Designing a nanobody against a Herbaspirillum DUF2442 protein

This site poses a problem of mixed chemistry. Aromatic and aliphatic side chains, which favor burial, lie beside acidic and basic ones, which favor water or a counter-charge, and beside loops that offer backbone groups for hydrogen bonding. A binder has to cover the nonpolar surface without stranding the polar groups around it.

The target is a DUF2442 domain-containing protein from Herbaspirillum, possibly a single domain of it: MRWEVVELKQCGKYALQVRFRDGMEGSVRFLPSFFRGVFAELQDPAQFSRVRLVDGVVTWPGELDLAPDAMHDEIKRNGQWLLA

The starting binder is a nanobody (VHH) of 126 residues: EVQLVESGGGLVQPGGSLRLSCAASGRILSRYNMAWFRQAPGQEREFVAGIIYVARITLYADSVRGRFTNSRDNSKNTLYLQMNSLRAEDTAVYYCAASTRQNFDYGISPSLFDYWGQGTLVTVSS

Modelled complex:
């Protein structure tokens, strides 16, 4: 996998800090408007806090994840990934 | 401006295969949700397959699951639909579509998509 996440922590309500194997770090922040469709259950803070790394991918229970290539690209381009 | 151009449609016998391509302008595949829709005569456009940009999720309509594979090649800025085990019911004009939304409500409808290709006709007939 090209863009493996090697560290993950929740750094606030609906915010994550990540570090990739290539050393790049950044934040992923979620606006309330993002929690729709397949991501709707993550608006519950208890569900959101169940985030973990699975094989270098930021993942929630139910096989819901964030694409590592999209994450790396957005953080590289914008300093963070703001999901809305 | 986003432009989408489909190709690969044609006439094929039942059980056959086709591969559709959607060539996109700009950097659309790395930033937009993409989907294939199809429309048979007298019917509404129907969702076939989609890729949600923010996740590794590929979504399929129940009618095509297991037979169609949606994929993309960012280096060629192209979305593909590999259609196997084709049936007469798959006859339709197939459209490539793109959305600027990062996520969708439950259900995927044509109204969620901002950009559309011209369509490519697939005919499955003996």
């Amino acid at each position: 996998m090209r863009w493996e996440v090697v560290e993950l922590k929740q750094c606030g309500k609906y915010a994550l800090q990540v570090r990739f194997r290539d050393g790049m770090e950044g934040s992923v922040r979620f606006l309330p408007s993002f929690f729709r469709g397949v991501f709707a259950e993550l608006q519950d803070p208890a569900q959101f806090s169940r985030v973990r790394l699975v094989d270098g991918v930021v993942t929630w229970p139910g096989e819901l994840d964030l694409a590592p290539d999209a994450m790396h690209d957005e953080i590289k381009r914008n300093g963070q990934w703001l999901l809305a | 401006e986003v432009q989408l151009v489909e190709s690969g449609g044609g006439l094929v016998q039942p059980g056959g295969s086709l591969r559709l391509s959607c060539a996109a302008s700009g950097r659309i595949l790395s930033r937009y949700n993409m989907a294939w829709f199809r429309q048979a005569p007298g019917q509404e456009r129907e969702f076939v397959a989609g890729i949600i940009y923010v996740a590794r999720i590929t979504l399929y309509a129940d009618s095509v699951r297991g037979r169609f594979t949606n994929s993309r090649d960012n280096s060629k800025n192209t979305l593909y639909l590999q259609m196997n085990s084709l049936r007469a019911e798959d006859t339709a004009v197939y459209y490539c579509a793109a959305s600027t939304r990062q996520n969708f409500d439950y259900g995927i409808s044509p109204s969620l998509f901002d950009y559309w290709g011209q369509g490519t006709l697939v005919t499955v007939s003996s």

Numbering is sequential along each chain and follows no antibody scheme. Every structure here, and every gain, loss or tie, is computed rather than measured. Each variant is made from and compared with the best design so far, called the reference. Substitutions are always in the binder, and residues of the target are identified as such.

1. The first variant combines Arg31 to Tyr in CDR1, Arg56 to Tyr in CDR2 and Gln102 to Ile in CDR3. Arg31 sits near the like charge of target Arg77. Arg56 lies against target Val57, Asp65 and Ala67, holding Asp65 by a salt bridge and a backbone hydrogen bond. Gln102 rests on target Leu83 and hydrogen-bonds to the backbone of Ala84. In the prediction, the variant behaves as a severely compromised binder, with no reliable pose. Tyrosine cannot replace a salt bridge, nor isoleucine a side-chain hydrogen bond, but the cost cannot be divided among the substitutions.

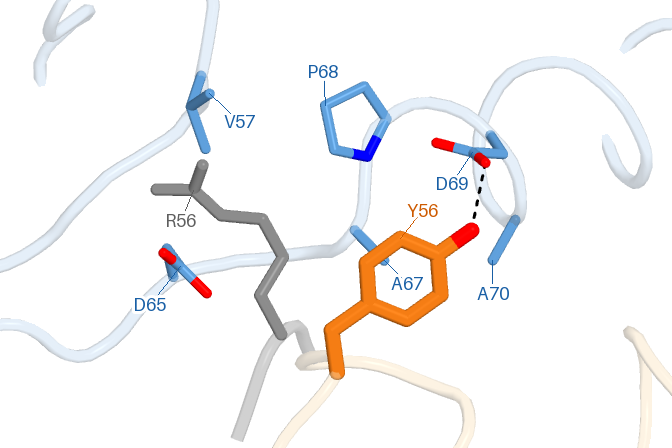
Arg56 to Tyr beside target Val57, Asp65 and Ala67, with the old side chain gray, the new one orange and target residues blue. These views use one predicted model apiece and draw its polar contacts as dashes; the discussion ignores those that don't recur across predictions.

2. Arg101 to Gly removes a CDR3 side chain that has no steady contact with the target. It is expected to leave binding about as is, and the reference stands. Gly101 makes no contact either. Phe104 gains packing on target Phe34, while Ala55 leaves target Phe39 and Gln102 leaves target Leu83 and Ala84. The arginine appears dispensable here.

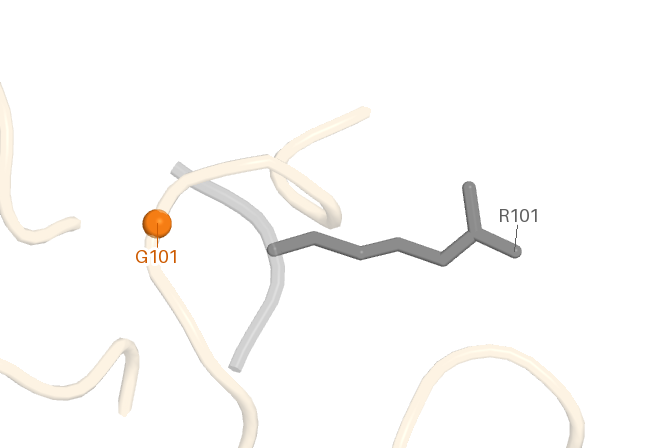
Arg101 to Gly, with the old binder laid onto the new pose and no target residue near enough to draw.

3. Gln102 to Leu, Asp105 to Tyr and Tyr106 to Phe all fall in CDR3. Gln102 touches target Leu83 and Ala84, Asp105 forms a salt bridge with target Arg36, and Tyr106 lies on target Gly37 and hydrogen-bonds to its backbone. If these are engineered into the binder, the target is predicted to find it a looser partner. No dependable pose emerges. Each substitution removes a polar group that had a partner, and added nonpolar surface apparently does not compensate.

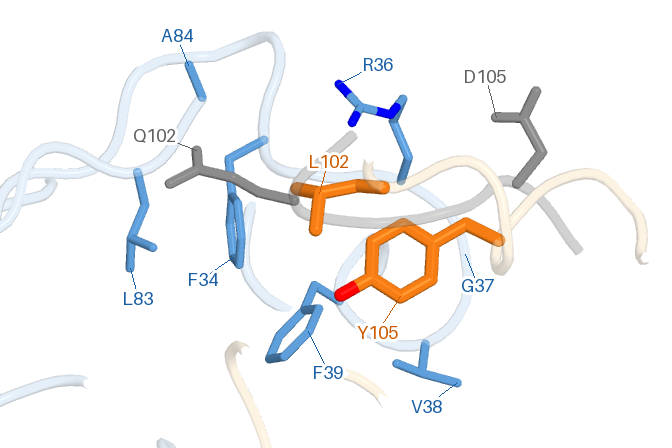
Asp105 to Tyr and Gln102 to Leu, with target Arg36, Gly37, Leu83 and Ala84.

4. Val54 to Thr alters a CDR2 residue that nestles among target Phe34, Phe39, Trp81 and Leu83 and makes a backbone-to-backbone hydrogen bond with target Ala67. In terms of predicted binding, this is a step backward from the reference, and the complex cannot be placed with confidence. Threonine has nearly the shape of valine, with a hydroxyl in place of a methyl. The likely cost is that of taking a hydroxyl out of water and putting it in a nonpolar pocket.

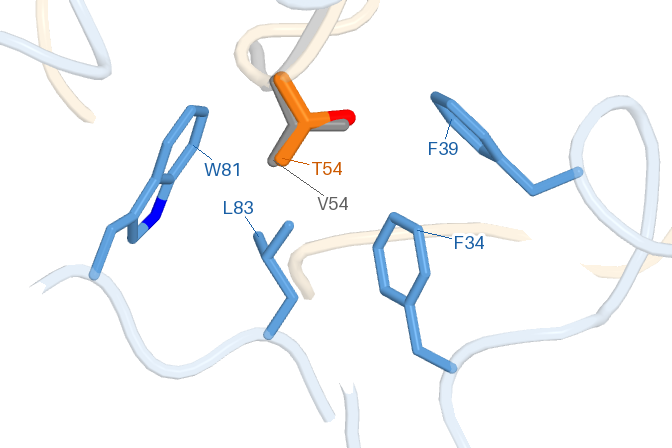
Val54 to Thr among target Phe34, Phe39, Trp81 and Leu83.

5. Arg56 to Tyr is paired with Asp105 to Ser. The old residues form salt bridges with target Asp65 and Arg36, respectively. The modelled variant behaves as a badly compromised binder and has no trustworthy pose. Both new side chains are polar but neutral, which suggests that charge matters at one or both positions.

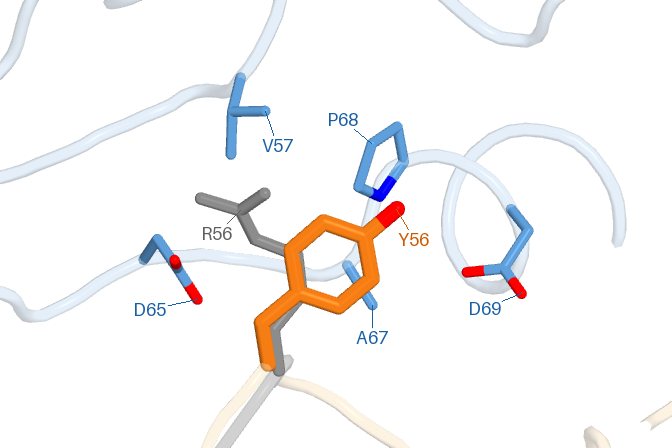
Arg56 to Tyr near target Val57, Asp65, Ala67 and Pro68.

6. Arg31 to Ile replaces the CDR1 residue that lies close to the positive charge of target Arg77. It is expected to weaken binding greatly, and no convincing pose is found. The starting contacts do not explain this, since removing a repulsion should help. The same target helix also carries Asp73 and Glu74, so the arginine may be drawn to acidic neighbors more than it is repelled.

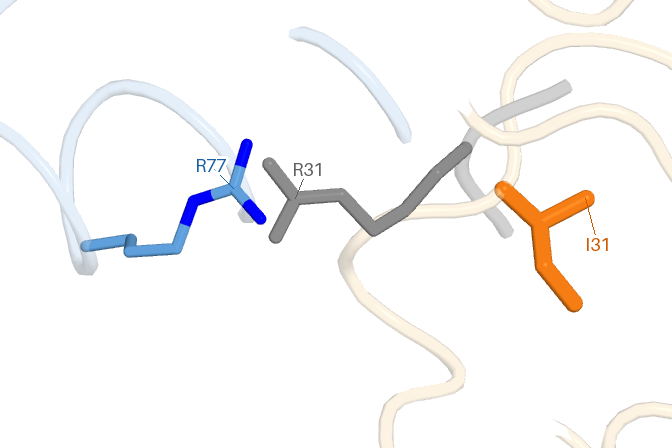
Arg31 to Ile beside target Arg77.

7. Ile52 to Leu and Ala55 to Ser both lie in CDR2, where Ile52 grazes target Val38 and Ala55 rests on target Phe39. With these engineered in, the target is predicted to find the binder a tighter partner, and the variant becomes the reference. Ser55 keeps the Phe39 contact and hydrogen-bonds to both the side chain and backbone of target Asp65. Leu52 only brushes target Val38 and Phe39, while Ile57 now packs against target Leu64. A small hydroxyl with partners in reach is a plausible source of the gain, although neither substitution is tested alone.

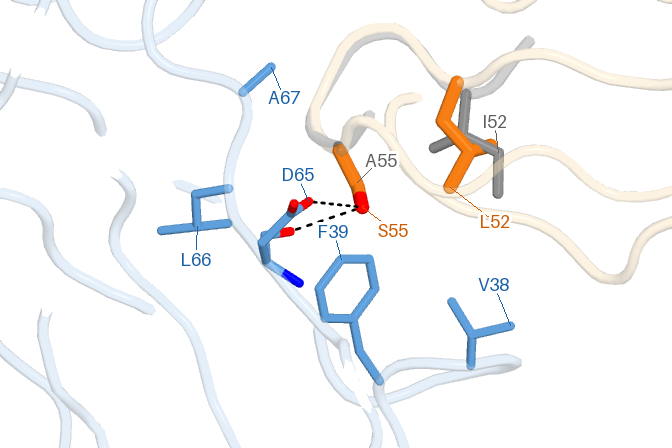
Ala55 to Ser and Ile52 to Leu, with target Val38, Phe39 and Asp65.

8. Leu52 to Ile and Ser55 to Ala restore the starting residues, and Gln102 to Arg is added. In the reference, Leu52 brushes target Val38 and Phe39, Ser55 touches Phe39 and bonds to Asp65, and Gln102 skims target Phe34 and Leu82 to Ala84. For predicted binding, this is a long step backward. Ile52 has no steady contact, and Ala55 only grazes the target. Arg102 forms a salt bridge with target Glu74 but approaches target Arg77, and Asn103 loses its hydrogen bonds to the backbone of target Phe34 and Arg36. The new ion pair seems a poor exchange for the hydrogen bonds lost in both loops.

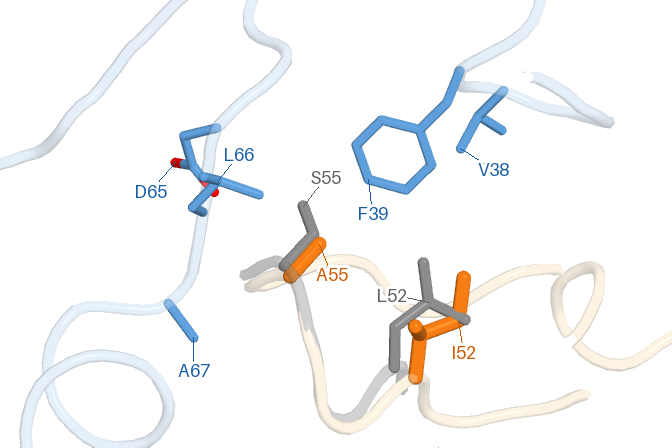
Ser55 to Ala and Leu52 to Ile, with target Val38, Phe39, Asp65 and Ala67.

9. This variant carries Arg56 to Ile, Thr58 to Pro and Phe104 to Leu. Arg56 bridges to target Asp65 and lies along Val57, Ala67 and Pro68, while the other two have no steady contact in the current reference. It behaves in the prediction as a binder roughly equivalent to the reference, which is retained. Ile56 keeps the backbone hydrogen bond and packs on target Val57 and Ala67, but the salt bridge is gone and the contacts of Val54 and Ser55 thin out. Pro58 makes no contact. In return, Leu104 reaches target Phe34, Ile57 meets target Glu63 and Asp65, and Arg101 pairs with target Glu74. These gains may offset the losses.

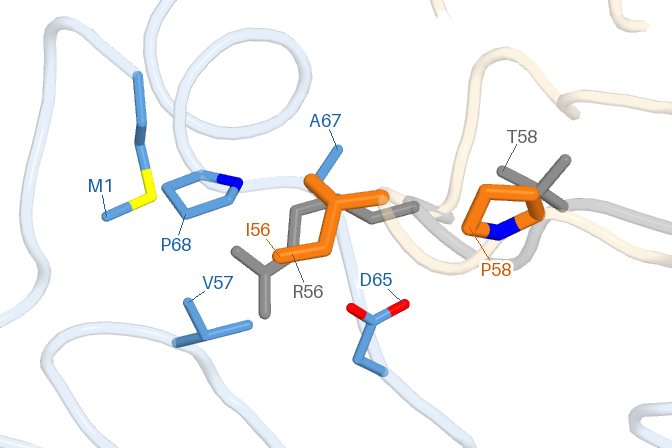
Arg56 to Ile and Thr58 to Pro, with target Val57, Asp65, Ala67 and Pro68.

10. Asn33 to Ser in CDR1 joins Phe104 to Leu and Tyr106 to Lys in CDR3. None of the old residues holds a steady contact in the reference. The combination is expected to improve binding, and it is carried forward as the new reference. Ser33 stays off the target, Leu104 grazes target Arg36 and Gly37, and Lys106 grazes Gly37. The clearer changes are elsewhere: Tyr53 now packs against target Trp81, and Gln102 hydrogen-bonds to it. The benefit may be indirect, through the seating of the loops, and no single substitution can claim it.

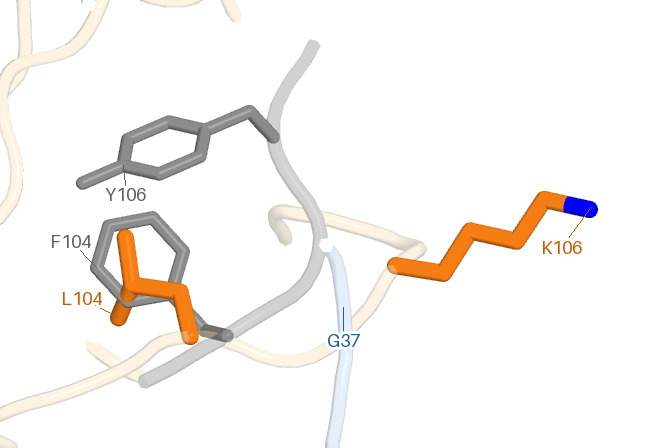
Phe104 to Leu and Tyr106 to Lys near target Gly37.

11. Leu52 to His changes a residue in light contact with target Val38 and Phe39. If it is engineered in, the target is predicted to find the binder a much looser partner. No reliable pose remains. So light a contact hardly explains the loss, but a rigid, polar ring may suit these nonpolar neighbors poorly or disturb the shape of CDR2.

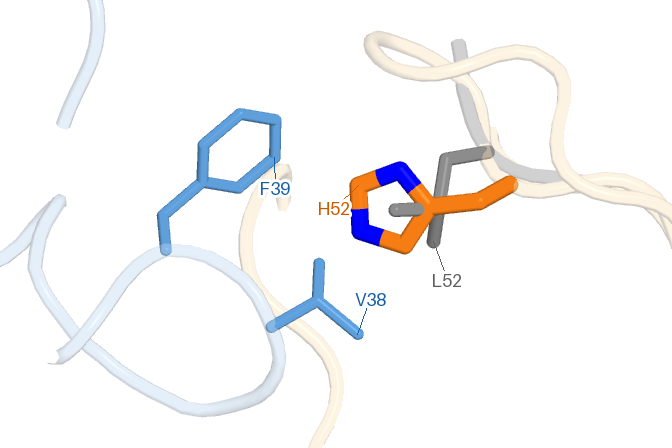
Leu52 to His beside target Val38 and Phe39.

12. Arg31 to Tyr is combined with Gln102 to Tyr. In this reference Arg31 forms a salt bridge with target Asp73 and lies against target Arg77, while Gln102 hydrogen-bonds to target Trp81 and the backbone of Leu82. In terms of computed binding, the pair is a large step backward. The pose shifts, with Tyr31 resting on target Ala70 and Asp73 and Tyr102 making no steady contact. Tyr53 also leaves target Glu74 and Trp81, and Ser55 leaves target Phe39. Loss of the Asp73 salt bridge would fit all the results at position 31, though Tyr102 may contribute here.

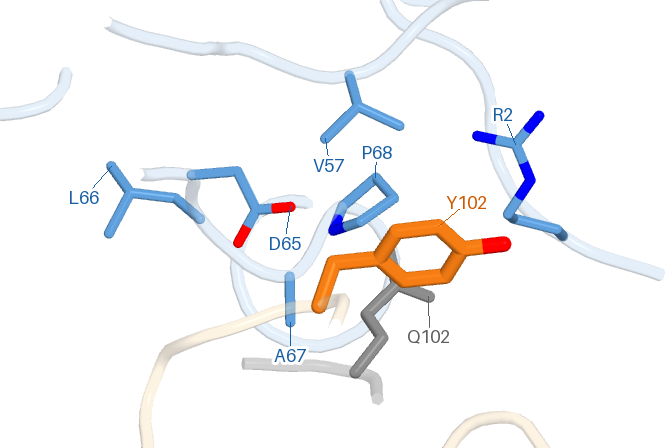
Gln102 to Tyr, with the old binder laid onto the new pose and target Val57, Asp65, Ala67 and Pro68 drawn.

13. Leu112 to Glu puts a charge at a CDR3 position with no steady target contact. The modelled variant behaves as an improved binder and becomes the reference. Glu112 makes no steady contact either, so the interface offers no explanation. An effect on loop conformation or overall charge is possible.

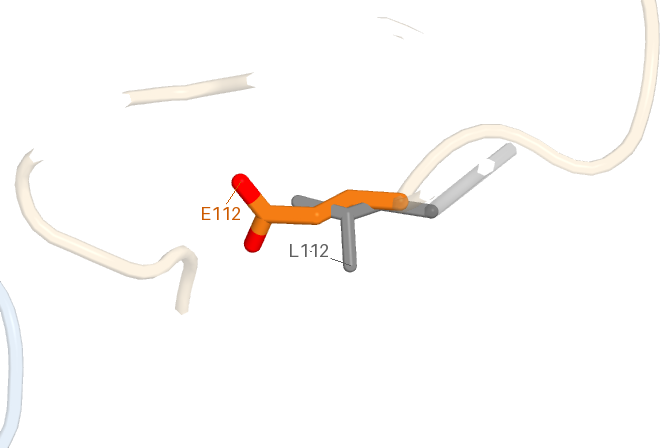
Leu112 to Glu, with no target residue near enough to draw.

14. Leu29 to Phe in CDR1 and Ile108 to Val in CDR3 accompany Arg56 to Ile. Of the old residues only Arg56 engages the target, through Val57, Asp65, Ala67 and Pro68. The set is expected to weaken binding. Phe29 and Val108 stay off the target. Ile56 keeps its backbone hydrogen bond and most of the packing but loses the salt bridge and Pro68. Ser55 lets go of target Phe39 and the Asp65 backbone, and Ile57 of target Leu64. Unlike in variant 9, no new contacts appear to compensate.

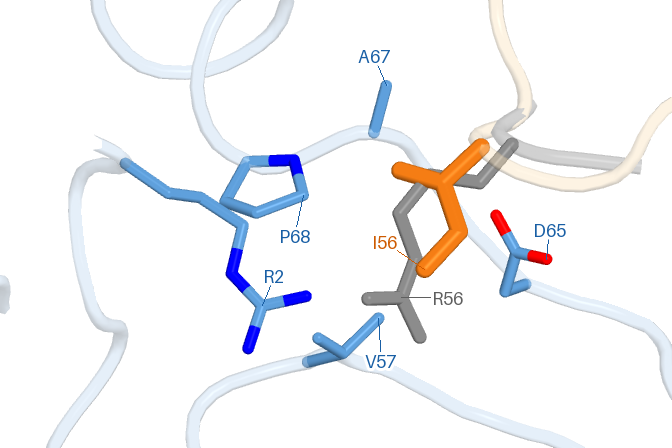
Arg56 to Ile with target Val57, Asp65, Ala67 and Pro68.

15. Val54 to Ala, Arg56 to Gly and Asn103 to Ser each shorten a side chain. Val54 sits among target Phe34, Phe39 and Trp81, and Arg56 pairs with target Asp65. Asn103 packs against target Phe34 and Phe39 and hydrogen-bonds to the backbone of Phe34 and Arg36. The target is predicted to find this binder a far looser partner, and no credible pose is obtained. Packing and polar anchors are probably lost together, in unknown shares.

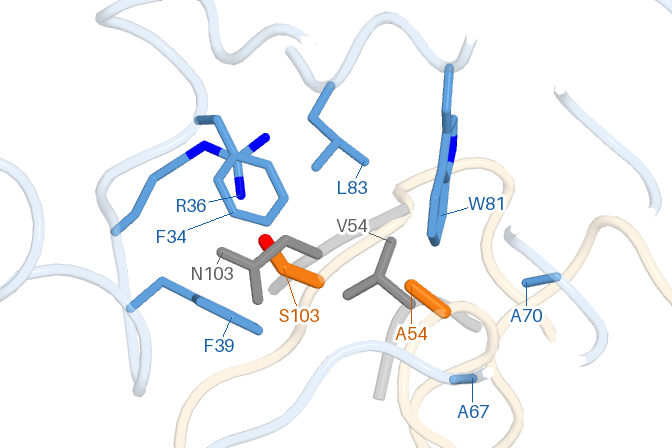
Val54 to Ala and Asn103 to Ser, with the variant laid onto the earlier pose among target Phe34, Arg36, Phe39 and Trp81.

16. Next come Ser55 to Asn, Asn103 to Asp and Asp105 to Ile. Ser55 bonds to target Asp65, Asn103 to the backbone of target Phe34 and Arg36, and Asp105 pairs with the Arg36 side chain. For predicted binding, this is a major step backward. Asn55 keeps only its packing on target Phe39, Asp103 merely brushes its former partners, and Ile105 has no steady contact. Arg56 also loses target Pro68, and Gln102 the backbone of target Leu82. Aspartate matches asparagine in shape but has no side-chain NH to donate to backbone carbonyls, which may account for part of the loss.

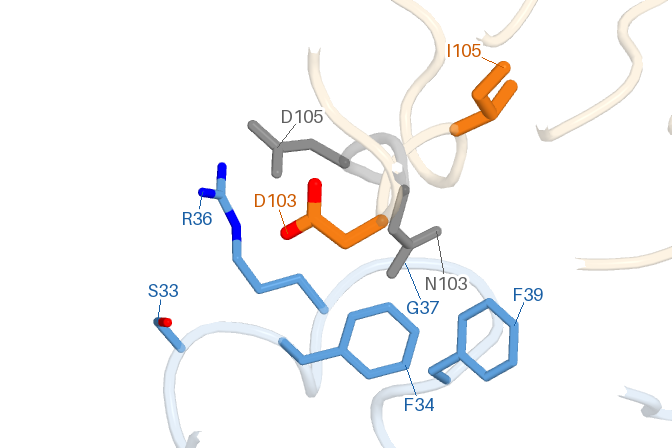
Asn103 to Asp and Asp105 to Ile, with target Phe34, Arg36, Gly37 and Phe39.

17. Arg56 to Ile and Ile108 to Val are now made with Leu29 left in place. As before, Arg56 bridges to target Asp65 and Ile108 has no steady contact. The variant behaves, by prediction, as a compromised binder. Its contacts change just as in variant 14, so Phe29 is not needed for that loss. The missing salt bridge and loosened CDR2 are the likelier cause, although Val108 cannot be excluded.

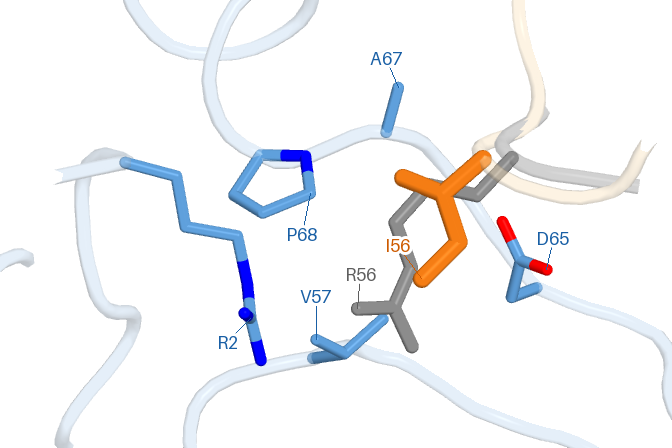
Arg56 to Ile beside target Val57, Asp65, Ala67 and Pro68.

18. Ser109 to Pro restricts the CDR3 backbone at a position with no steady target contact. It is expected to leave binding essentially unchanged, and the reference is kept. Pro109 also stays off the target, and the loop seems to accommodate the ring without benefit.

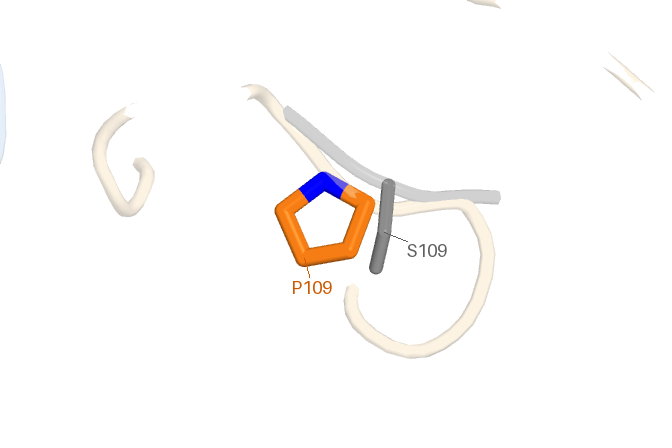
Ser109 to Pro, with no target residue near enough to draw.

19. Tyr53 to Gly and Val54 to Ile are made along with Leu104 to Tyr. Tyr53 lies against target Ala70, Glu74 and Trp81 and hydrogen-bonds to Glu74. Val54 occupies the target's aromatic pocket, and Leu104 grazes target Arg36 and Gly37. With these engineered in, the target is predicted to find the binder a much looser partner, and no secure pose is found. Glycine gives up both ring and hydroxyl, and isoleucine may crowd the pocket, but the effects cannot be separated.

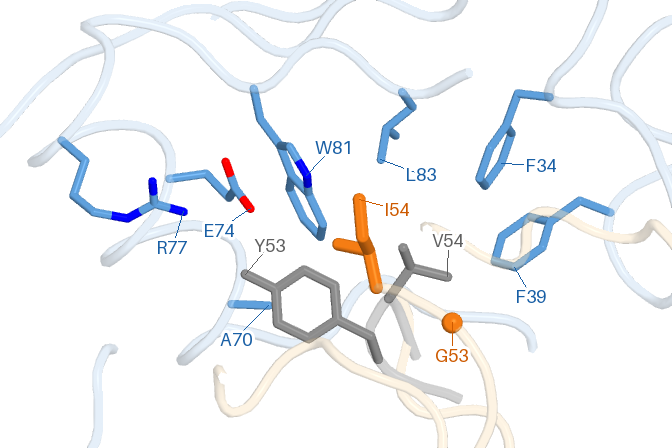
Val54 to Ile and Tyr53 to Gly, with the variant laid onto the earlier pose among target Phe34, Phe39, Glu74 and Trp81.

The best design overall is variant 13, which carries Asn33 to Ser, Ile52 to Leu, Ala55 to Ser, Phe104 to Leu, Tyr106 to Lys and Leu112 to Glu. It is predicted to bind far better than the starting nanobody, with a confidently modelled interface.

Its sequence is: EVQLVESGGGLVQPGGSLRLSCAASGRILSRYSMAWFRQAPGQEREFVAGILYVSRITLYADSVRGRFTNSRDNSKNTLYLQMNSLRAEDTAVYYCAASTRQNLDKGISPSEFDYWGQGTLVTVSS

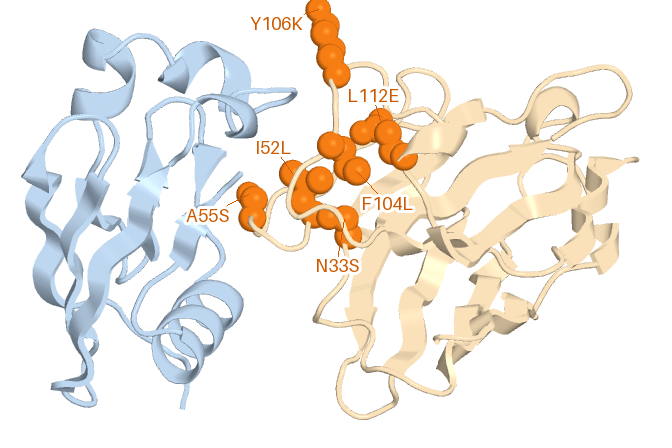
The final complex, with the target pale blue, the binder pale orange and the side chains that differ from the start as orange spheres.

For this target, the predictions favor a nonpolar center ringed by well-matched polar groups, with CDR2 carrying much of the interface. Binder position 54 needs a compact hydrophobe, valine, against target Phe34, Phe39 and Trp81. Tyr53 covers target Ala70 and Trp81 and bonds to Glu74. A small hydroxyl at 55 and arginine at 56 together engage target Asp65, and aliphatic residues suit 52 and 57.

At the rim, the predictions favor Arg31 opposite target Asp73, despite the nearby Arg77, and Asp105 opposite target Arg36. Neutral amides at 102 and 103 reach target Trp81 and the backbone of Leu82, Phe34 and Arg36, though their value, like that of Tyr53, Arg56 and Asp105, is inferred from combined substitutions. Ser33, Leu104 and Lys106 are favored as a group and Glu112 on its own, all with little or no direct contact.

The clearest things to avoid are a hydroxyl at 54, histidine at 52 and isoleucine at 31, each predicted to weaken binding by itself. More broadly, the predictions disfavor trading a paired charge or hydrogen-bonding side chain for nonpolar bulk.